Side-chain preferences of a minibinder against a DUF4367 domain

The starting design was a 90-residue minibinder that lay against a DUF4367 domain-containing protein from Bacillaceae, pairing its first strand with a strand of the target. All structures and effects on binding described here were computed, and none was tested experimentally.

Target sequence: MKRLFVLFVILFLGACGNGGTSSSLEDFDNSNLKEDLKEEAFQSELPTKMPFEVKEATFTPTPGEQREVMQTFQFDGVDGQLMDLKTNSGEVHFSGTDNEEQVEIGNNEGTFGKTENGSLSLHWEDGDLTYHLMANGDEITKEELIETATSFE

Starting binder sequence: QKIHIIVIIYDGVVIFVFSPDEDGKISFYIEHKGKPFLYVSVDEEEFEEAKKKYGLNEIMDEIFDLIREIKENRSEELFKKLAELVKKAN

Folding the sequences together gives this model.
Amino acid sequence: MKRLFVLFVILFLGACGNGGTSSSLEDFDNSNLKEDLKEEAFQSELPTKMPFEVKEATFTPTPGEQREVMQTFQFDGVDGQLMDLKTNSGEVHFSGTDNEEQVEIGNNEGTFGKTENGSLSLHWEDGDLTYHLMANGDEITKEELIETATSFE
Amino acid sequence: QKIHIIVIIYDGVVIFVFSPDEDGKISFYIEHKGKPFLYVSVDEEEFEEAKKKYGLNEIMDEIFDLIREIKENRSEELFKKLAELVKKAN
């Protein structure tokens, strides 16, 4: 009796929540951002999969002399999702998140943390670059963030 | 040129401190809620010009004074105070 009622509810929610049940990262074409970086001091790797359909992806150069050591990218989703990427050339030290944990990102190790306001933070090193993803934890899961990082090329 | 970057993440505020290994300018870049809040070099001349341009009220004036203090004596307490002022200013 209760299982039949739960199945009925799942069928109704299935019509509303269809896209969230699988490893549901969307393919993302990073070629326009790669083109934006051609003349920059270094060539950040970028995601090839995103946890949402991207409406707009933007590269913003860092002001002044720091342009050669930090690149900023913003990914705006069609449903108002937001993800921020910072890529740094140089030695980077992170502080300020509590209860940090080590996670696997392909063959690399990364550091995952969560802020008091529910933002997710993931940073890792690959070569001479340090990558830092931030996203809203209400919209994106820890696992989705890690899978996004794993998709970088 | 080797550069050290310190990233402080505090409750929706992200503070970047860029410190070259050699004689060079220390710079602060501050974001709040994922948006640029302030970029300033702590070189004396450029810092005073930025303070004149952006230090338009008591909170912003206090932010500039605190950035100068952090250049001299970095501490977790000072970074937290800076982040709280950024939240109040925005």

Binder residues Ile3, Ile5, Val7 and Ile9 made backbone hydrogen bonds with target residues Glu91, His93 and Ser95. Further across the binder's sheet, Phe16, Phe18, Tyr29 and Tyr39 covered a target patch comprising Pro63, Gln66, Val69, Met70 and Lys86. Binder Glu31 formed a salt bridge with target Lys86, close to the like charge of Asp84. Every mutation below was made in the binder, and each candidate was compared with the running best, initially this design.

For the Lys2Asp variant, the predicted affinity declined. The loop lysine had only grazed target Glu91, and the aspartate made no stable contact, while binder Ile9 lost its packing on target His132. Replacing a positive charge with a negative one near a glutamate was plausibly unfavorable.

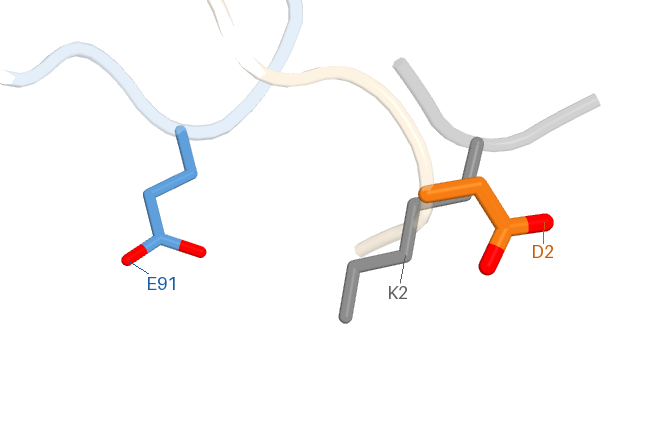
Lys2Asp beside target Glu91, with the old side chain in gray, the new one in orange and target residues in blue. In every panel, a dashed line is a polar contact in that particular model; the discussion ignores those that don't recur across predictions.

Carrying Ile9Arg/Glu31Pro, the binder was predicted to attach less firmly. Ile9 had rested on target Thr97 and His132, whereas the arginine formed salt bridges with Asp98 and Glu100 and a hydrogen bond with His123. The proline gave up the salt bridge to target Lys86. The binder also shifted, losing hydrogen bonds from Ile3 and His4 to target Glu91. Either mutation could have been responsible.

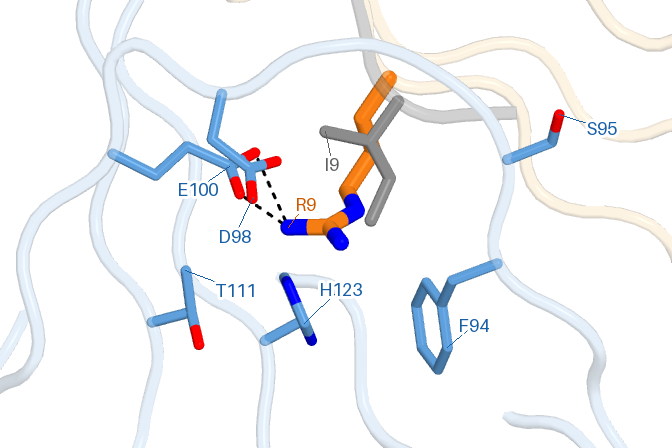
Ile9Arg near target Phe94, Asp98, Glu100 and His123, with the old binder laid onto the new pose.

With Gly34Asp in place, the binder fell far short of the running best in predicted affinity. The loop glycine had lain just within reach of target Gln74 and Asp84, and the variant could not be placed reliably on the target. Repulsion from Asp84, already near binder Glu31, was a likely cause.

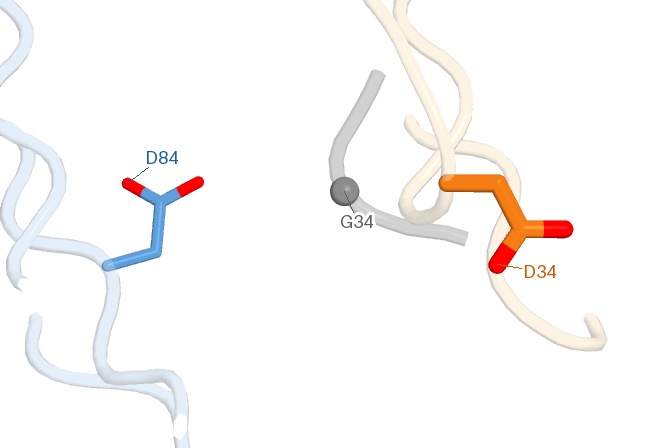
Gly34Asp beside target Asp84, with the variant laid onto the earlier design's pose.

Once Ile5Pro was in the sequence, expected affinity was much lower. Ile5 had packed against target Asn88 and Val92 and made backbone hydrogen bonds with Glu91 and His93. No dependable binding arrangement emerged with proline, which lacks an amide hydrogen and probably disrupted the strand pairing.

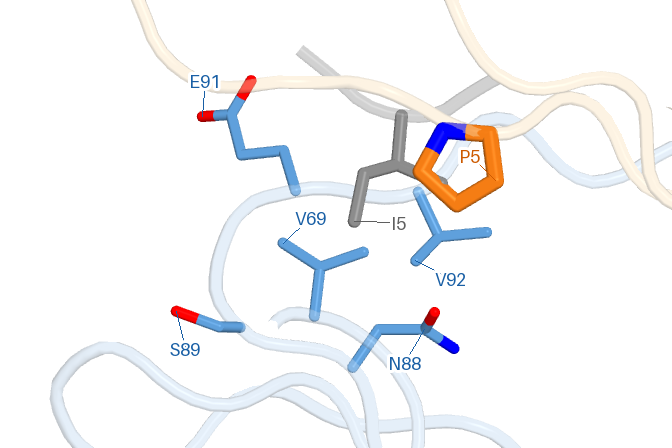
Ile5Pro among target Val69, Asn88, Glu91 and Val92.

In the Ile5Pro/Ile8Gly variant, the modeled interaction was greatly weakened. The binder's position was again uncertain. Ile8 had made only a glancing contact with target Ser95, and because the proline alone had produced a large loss, little could be learned about the glycine.

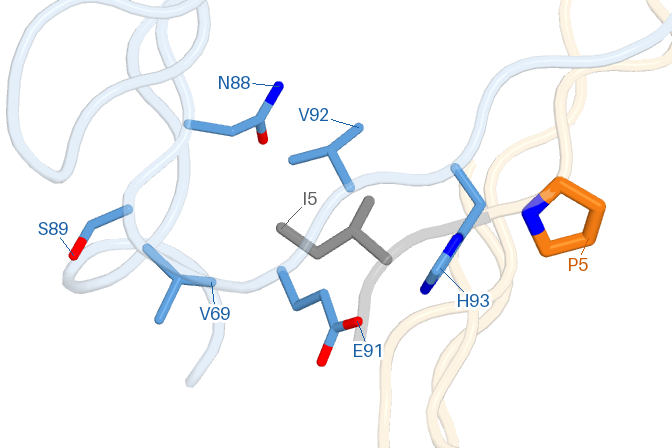
Ile5Pro near target Asn88, Glu91, Val92 and His93, with the variant laid onto the earlier design's pose.

With Phe18Tyr, the predicted affinity fell sharply. Phe18, on the second strand, had packed against target Gln66, Val69 and Met70; the tyrosine kept only Gln66 and Met70. Its hydroxyl gained no hydrogen bond to the target, suggesting a cost for placing a polar group in this largely nonpolar patch.

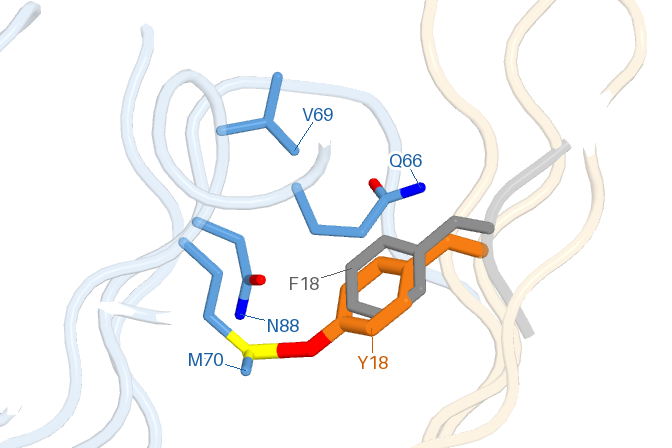
Phe18Tyr among target Gln66, Val69, Met70 and Asn88.

For the Ile6Tyr variant, the computed affinity improved. The isoleucine, on the first strand, had scarcely reached target His93, but the tyrosine packed against it, probably because a broad aromatic ring suited the flat imidazole. Binder His4 moved its hydrogen bond from target Glu91 to His93, and Ile5 gained packing on Val69. This candidate became the running best.

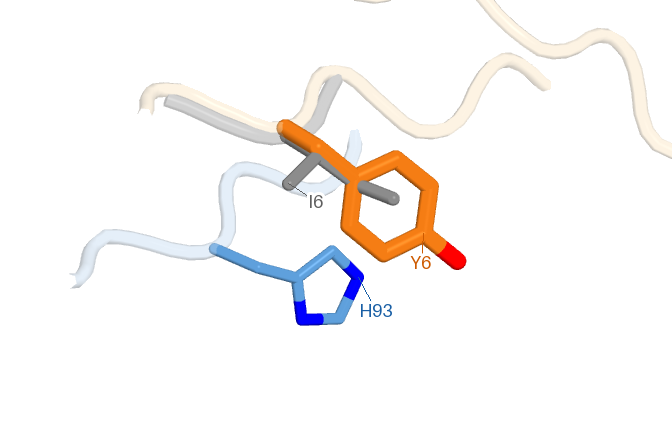
Ile6Tyr beside target His93.

Carrying Ile8His, the binder was expected to attach about as firmly as before. The histidine turned a marginal contact with target Ser95 into a hydrogen bond, and binder Asp11 gained another with target Thr115. These bonds may merely have replaced bonds to water, and the mutation was not kept.

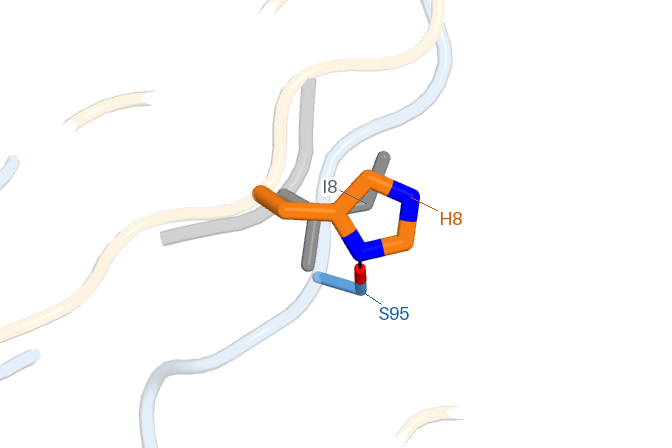
Ile8His beside target Ser95.

With Ile3Val in place, the binder roughly matched the running best in predicted affinity. The shorter side chain lost its packing on target Val69, but the backbone hydrogen bond with Glu91 remained. That packing appeared to contribute little, although with no gain Ile3 was retained.

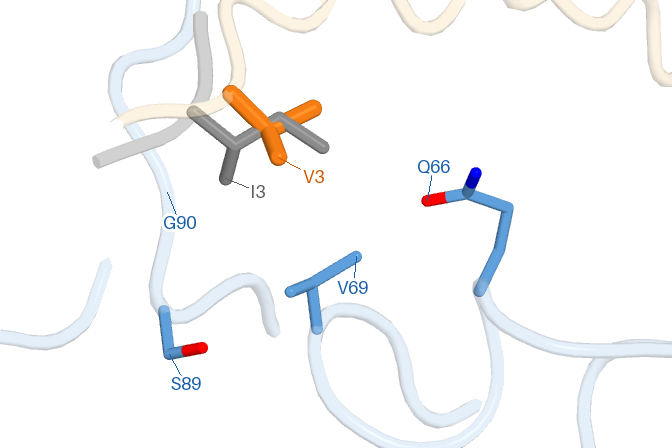
Ile3Val near target Gln66, Val69, Ser89 and Gly90.

Once Ile8Val/Phe16Leu was in the sequence, expected affinity was essentially unchanged. Valine brushed target Ser95 as isoleucine had, leucine preserved the phenylalanine's packing on Met70 and Lys86, and binder Val14 gained contact with target Met134. An aromatic ring thus seemed dispensable at position 16. Neither mutation was carried forward.

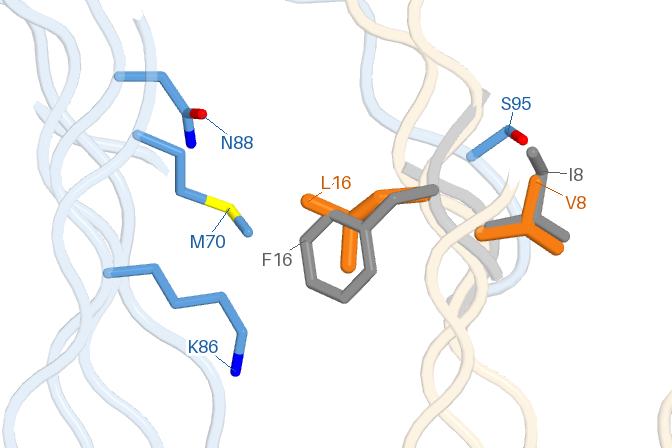
Phe16Leu and Ile8Val with target Met70, Lys86, Asn88 and Ser95.

In the Ile5Leu variant, the predicted interaction was severely weakened. Leucine kept the backbone hydrogen bonds and the packing on target Asn88 and Val92, but lost Val69, and binder His4 lost its hydrogen bond to target His93. So large an effect from an isomer suggested that shape mattered here. Isoleucine, branched at the beta carbon, also favors strand geometry more than leucine does.

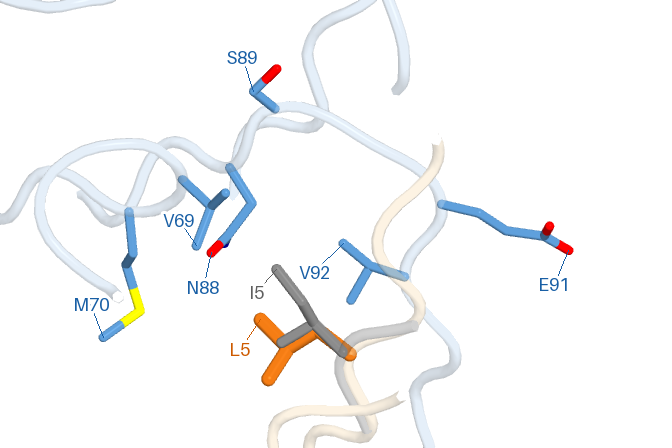
Ile5Leu among target Val69, Met70, Asn88 and Val92.

With Phe16Leu/Phe18Val, the modeled affinity fell. Leu16 kept target Lys86 but lost Met70, while Val18 kept Gln66 but lost both Val69 and Met70. Binder Ile5 also lost Val69, and new contacts, including a salt bridge from binder Lys25 to target Glu65, did not compensate. Since Phe16Leu had been tolerated in another pairing, the small valine was the likelier cause, although it was not tested alone.

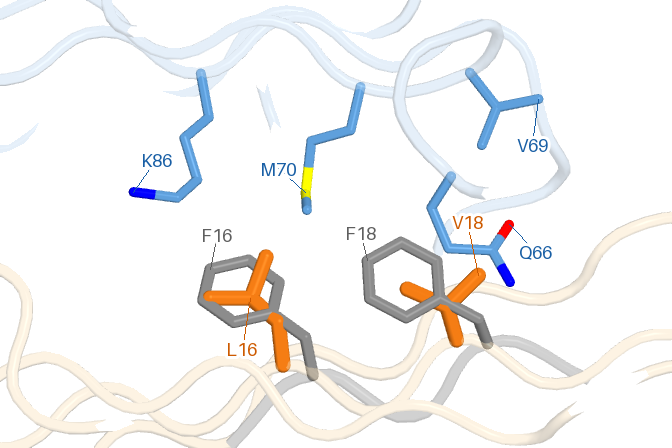
Phe18Val and Phe16Leu with target Gln66, Val69, Met70 and Lys86.

For the Glu22Gly/Ser27Val variant, the predicted affinity improved. On the third strand, valine packed against target Gln66, which serine had hardly reached, and binder Tyr39 gained a hydrogen bond to the same glutamine. Loop position 22 made no lasting target contact before or after. The valine offered the more visible explanation, adding nonpolar surface and suiting a strand, but an indirect effect of the glycine could not be excluded. Both mutations joined Ile6Tyr in the running best.

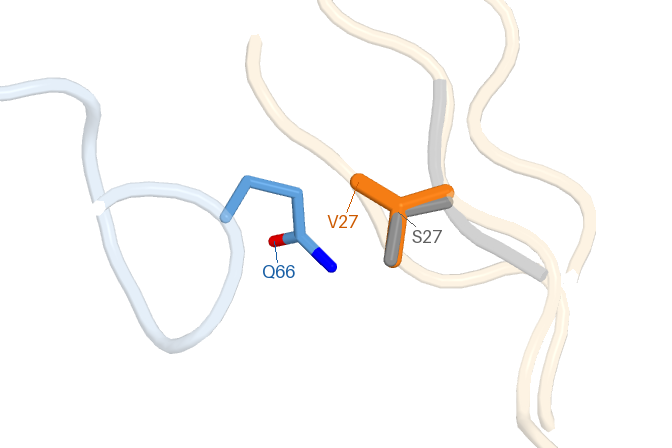
Ser27Val beside target Gln66.

Carrying Ile3Ala/Tyr10Asn, the binder was predicted to attach with about equal firmness. Alanine, like valine earlier, lost target Val69 while keeping the backbone bond to Glu91. Asparagine gave up the tyrosine's faint contact with target Gly96. Neither original side chain appeared essential, but the running best was left unchanged.

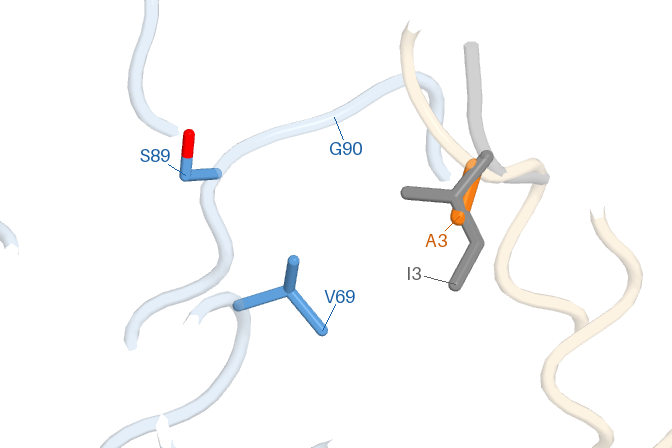
Ile3Ala near target Val69, Ser89 and Gly90.

With Phe18Tyr in place, now on the updated design, the binder was predicted to underperform the running best by a wide margin. This time the tyrosine retained packing on all three target partners, Gln66, Val69 and Met70, so lost contacts did not explain the result. A poorly accommodated hydroxyl remained the inference consistent with both tyrosine candidates.

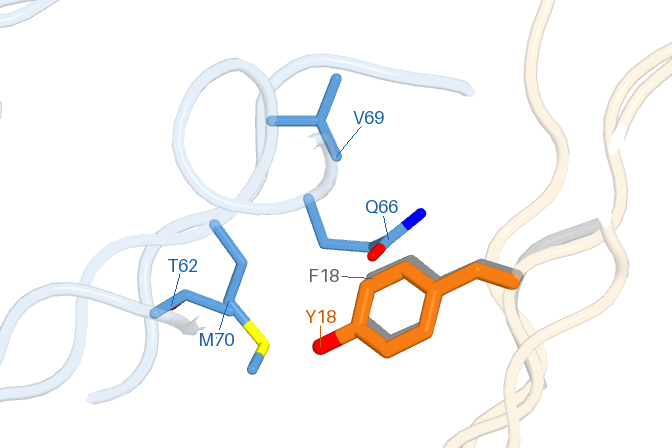
Phe18Tyr among target Thr62, Gln66, Val69 and Met70.

Once Gly34Gln was in the sequence, computed affinity was about the same. Where glycine had only skirted target Gln74 and Asp84, glutamine packed on Leu82 and Asp84, while binder Glu31 again lay close to the like charge of Asp84. The mutation was not kept, but it showed that the site could accept a side chain, supporting charge as the explanation for the aspartate result.

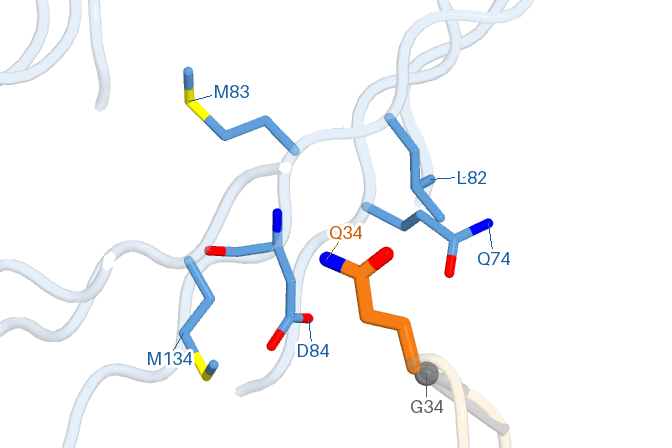
Gly34Gln near target Gln74, Leu82, Asp84 and Met134.

In the Val7Trp variant, the modeled interaction was much weaker. Valine had packed on target Phe94; tryptophan added Lys86, Val92 and His132 and kept the backbone bonds to His93 and Ser95. However, binder Ile9 lost target Thr97 and His132, and His4 lost its packing on Glu91. The bulky indole probably crowded the interface at its neighbors' expense.

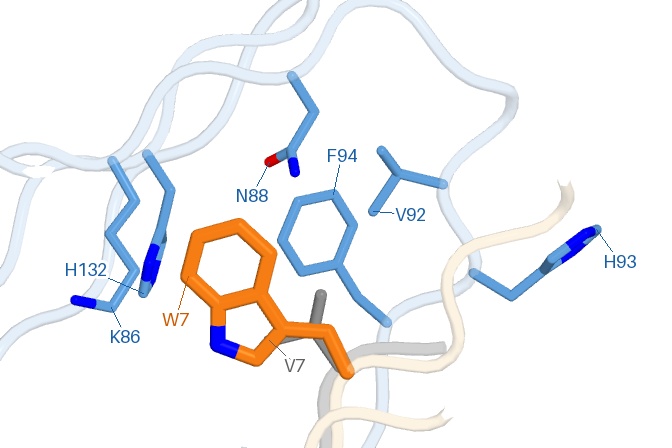
Val7Trp among target Lys86, Val92, Phe94 and His132.

With Ile9Arg/Phe16His, the predicted affinity fell. Arginine kept the isoleucine's packing on target Thr97 and His132 but lost Met134, which Ile9 had by then acquired. It added packing on Phe94, hydrogen bonds to Ser95, Thr97 and Ser121, and a salt bridge with Glu100. Histidine preserved the phenylalanine's contacts with target Met70 and Lys86. Both mutations put polar groups in place of nonpolar ones, and the cost of shedding water may have outweighed the new bonds, though their effects could not be separated.

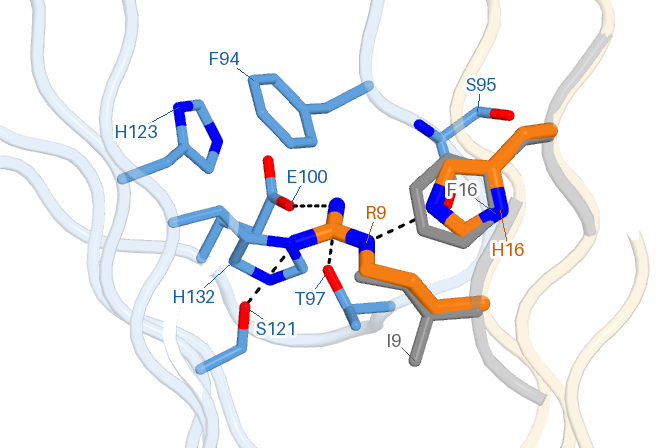
Ile9Arg and Phe16His with target Phe94, Thr97, Glu100, Ser121 and His132.

The best design overall was therefore Ile6Tyr/Glu22Gly/Ser27Val. Its predicted binding was far better than that of the starting design, and its interface was modeled with confidence.

Final binder sequence: QKIHIYVIIYDGVVIFVFSPDGDGKIVFYIEHKGKPFLYVSVDEEEFEEAKKKYGLNEIMDEIFDLIREIKENRSEELFKKLAELVKKAN

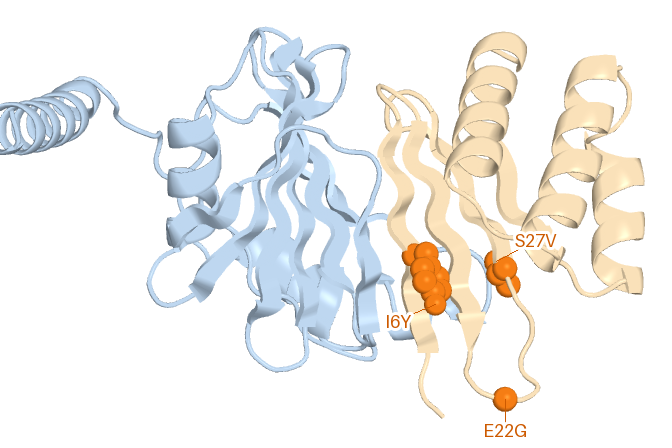
The final complex, with the target in pale blue, the binder in pale orange and the side chains that differ from the start as orange spheres.

Taken together, the predictions favored an unbroken binder strand paired with target Glu91, His93 and Ser95. Along it they preferred isoleucine at position 5 against target Val69, Asn88 and Val92, tyrosine at 6 against His93, a compact valine at 7 against Phe94 and, less certainly, isoleucine at 9. Over the target patch around Gln66, Val69 and Met70, they favored phenylalanine at binder position 18, a nonpolar residue at 16, and valine at 27, which was tested only together with Gly22. The final design also retained Tyr29 on target Met70, Tyr39 on Pro63 and Gln66, and the salt bridge from Glu31 to Lys86. Binder positions 3, 8 and 10 appeared tolerant of substitution.

The predictions disfavored proline or leucine at binder position 5, tryptophan at 7, tyrosine at 18, and aspartate at 2 or 34, near the target's own acidic residues. Arginine at 9 and valine at 18 appeared only in double mutants, all predicted to bind less well. Overall, the models favored closely fitted, mostly nonpolar side chains on an intact strand pairing over added bulk or additional polar contacts.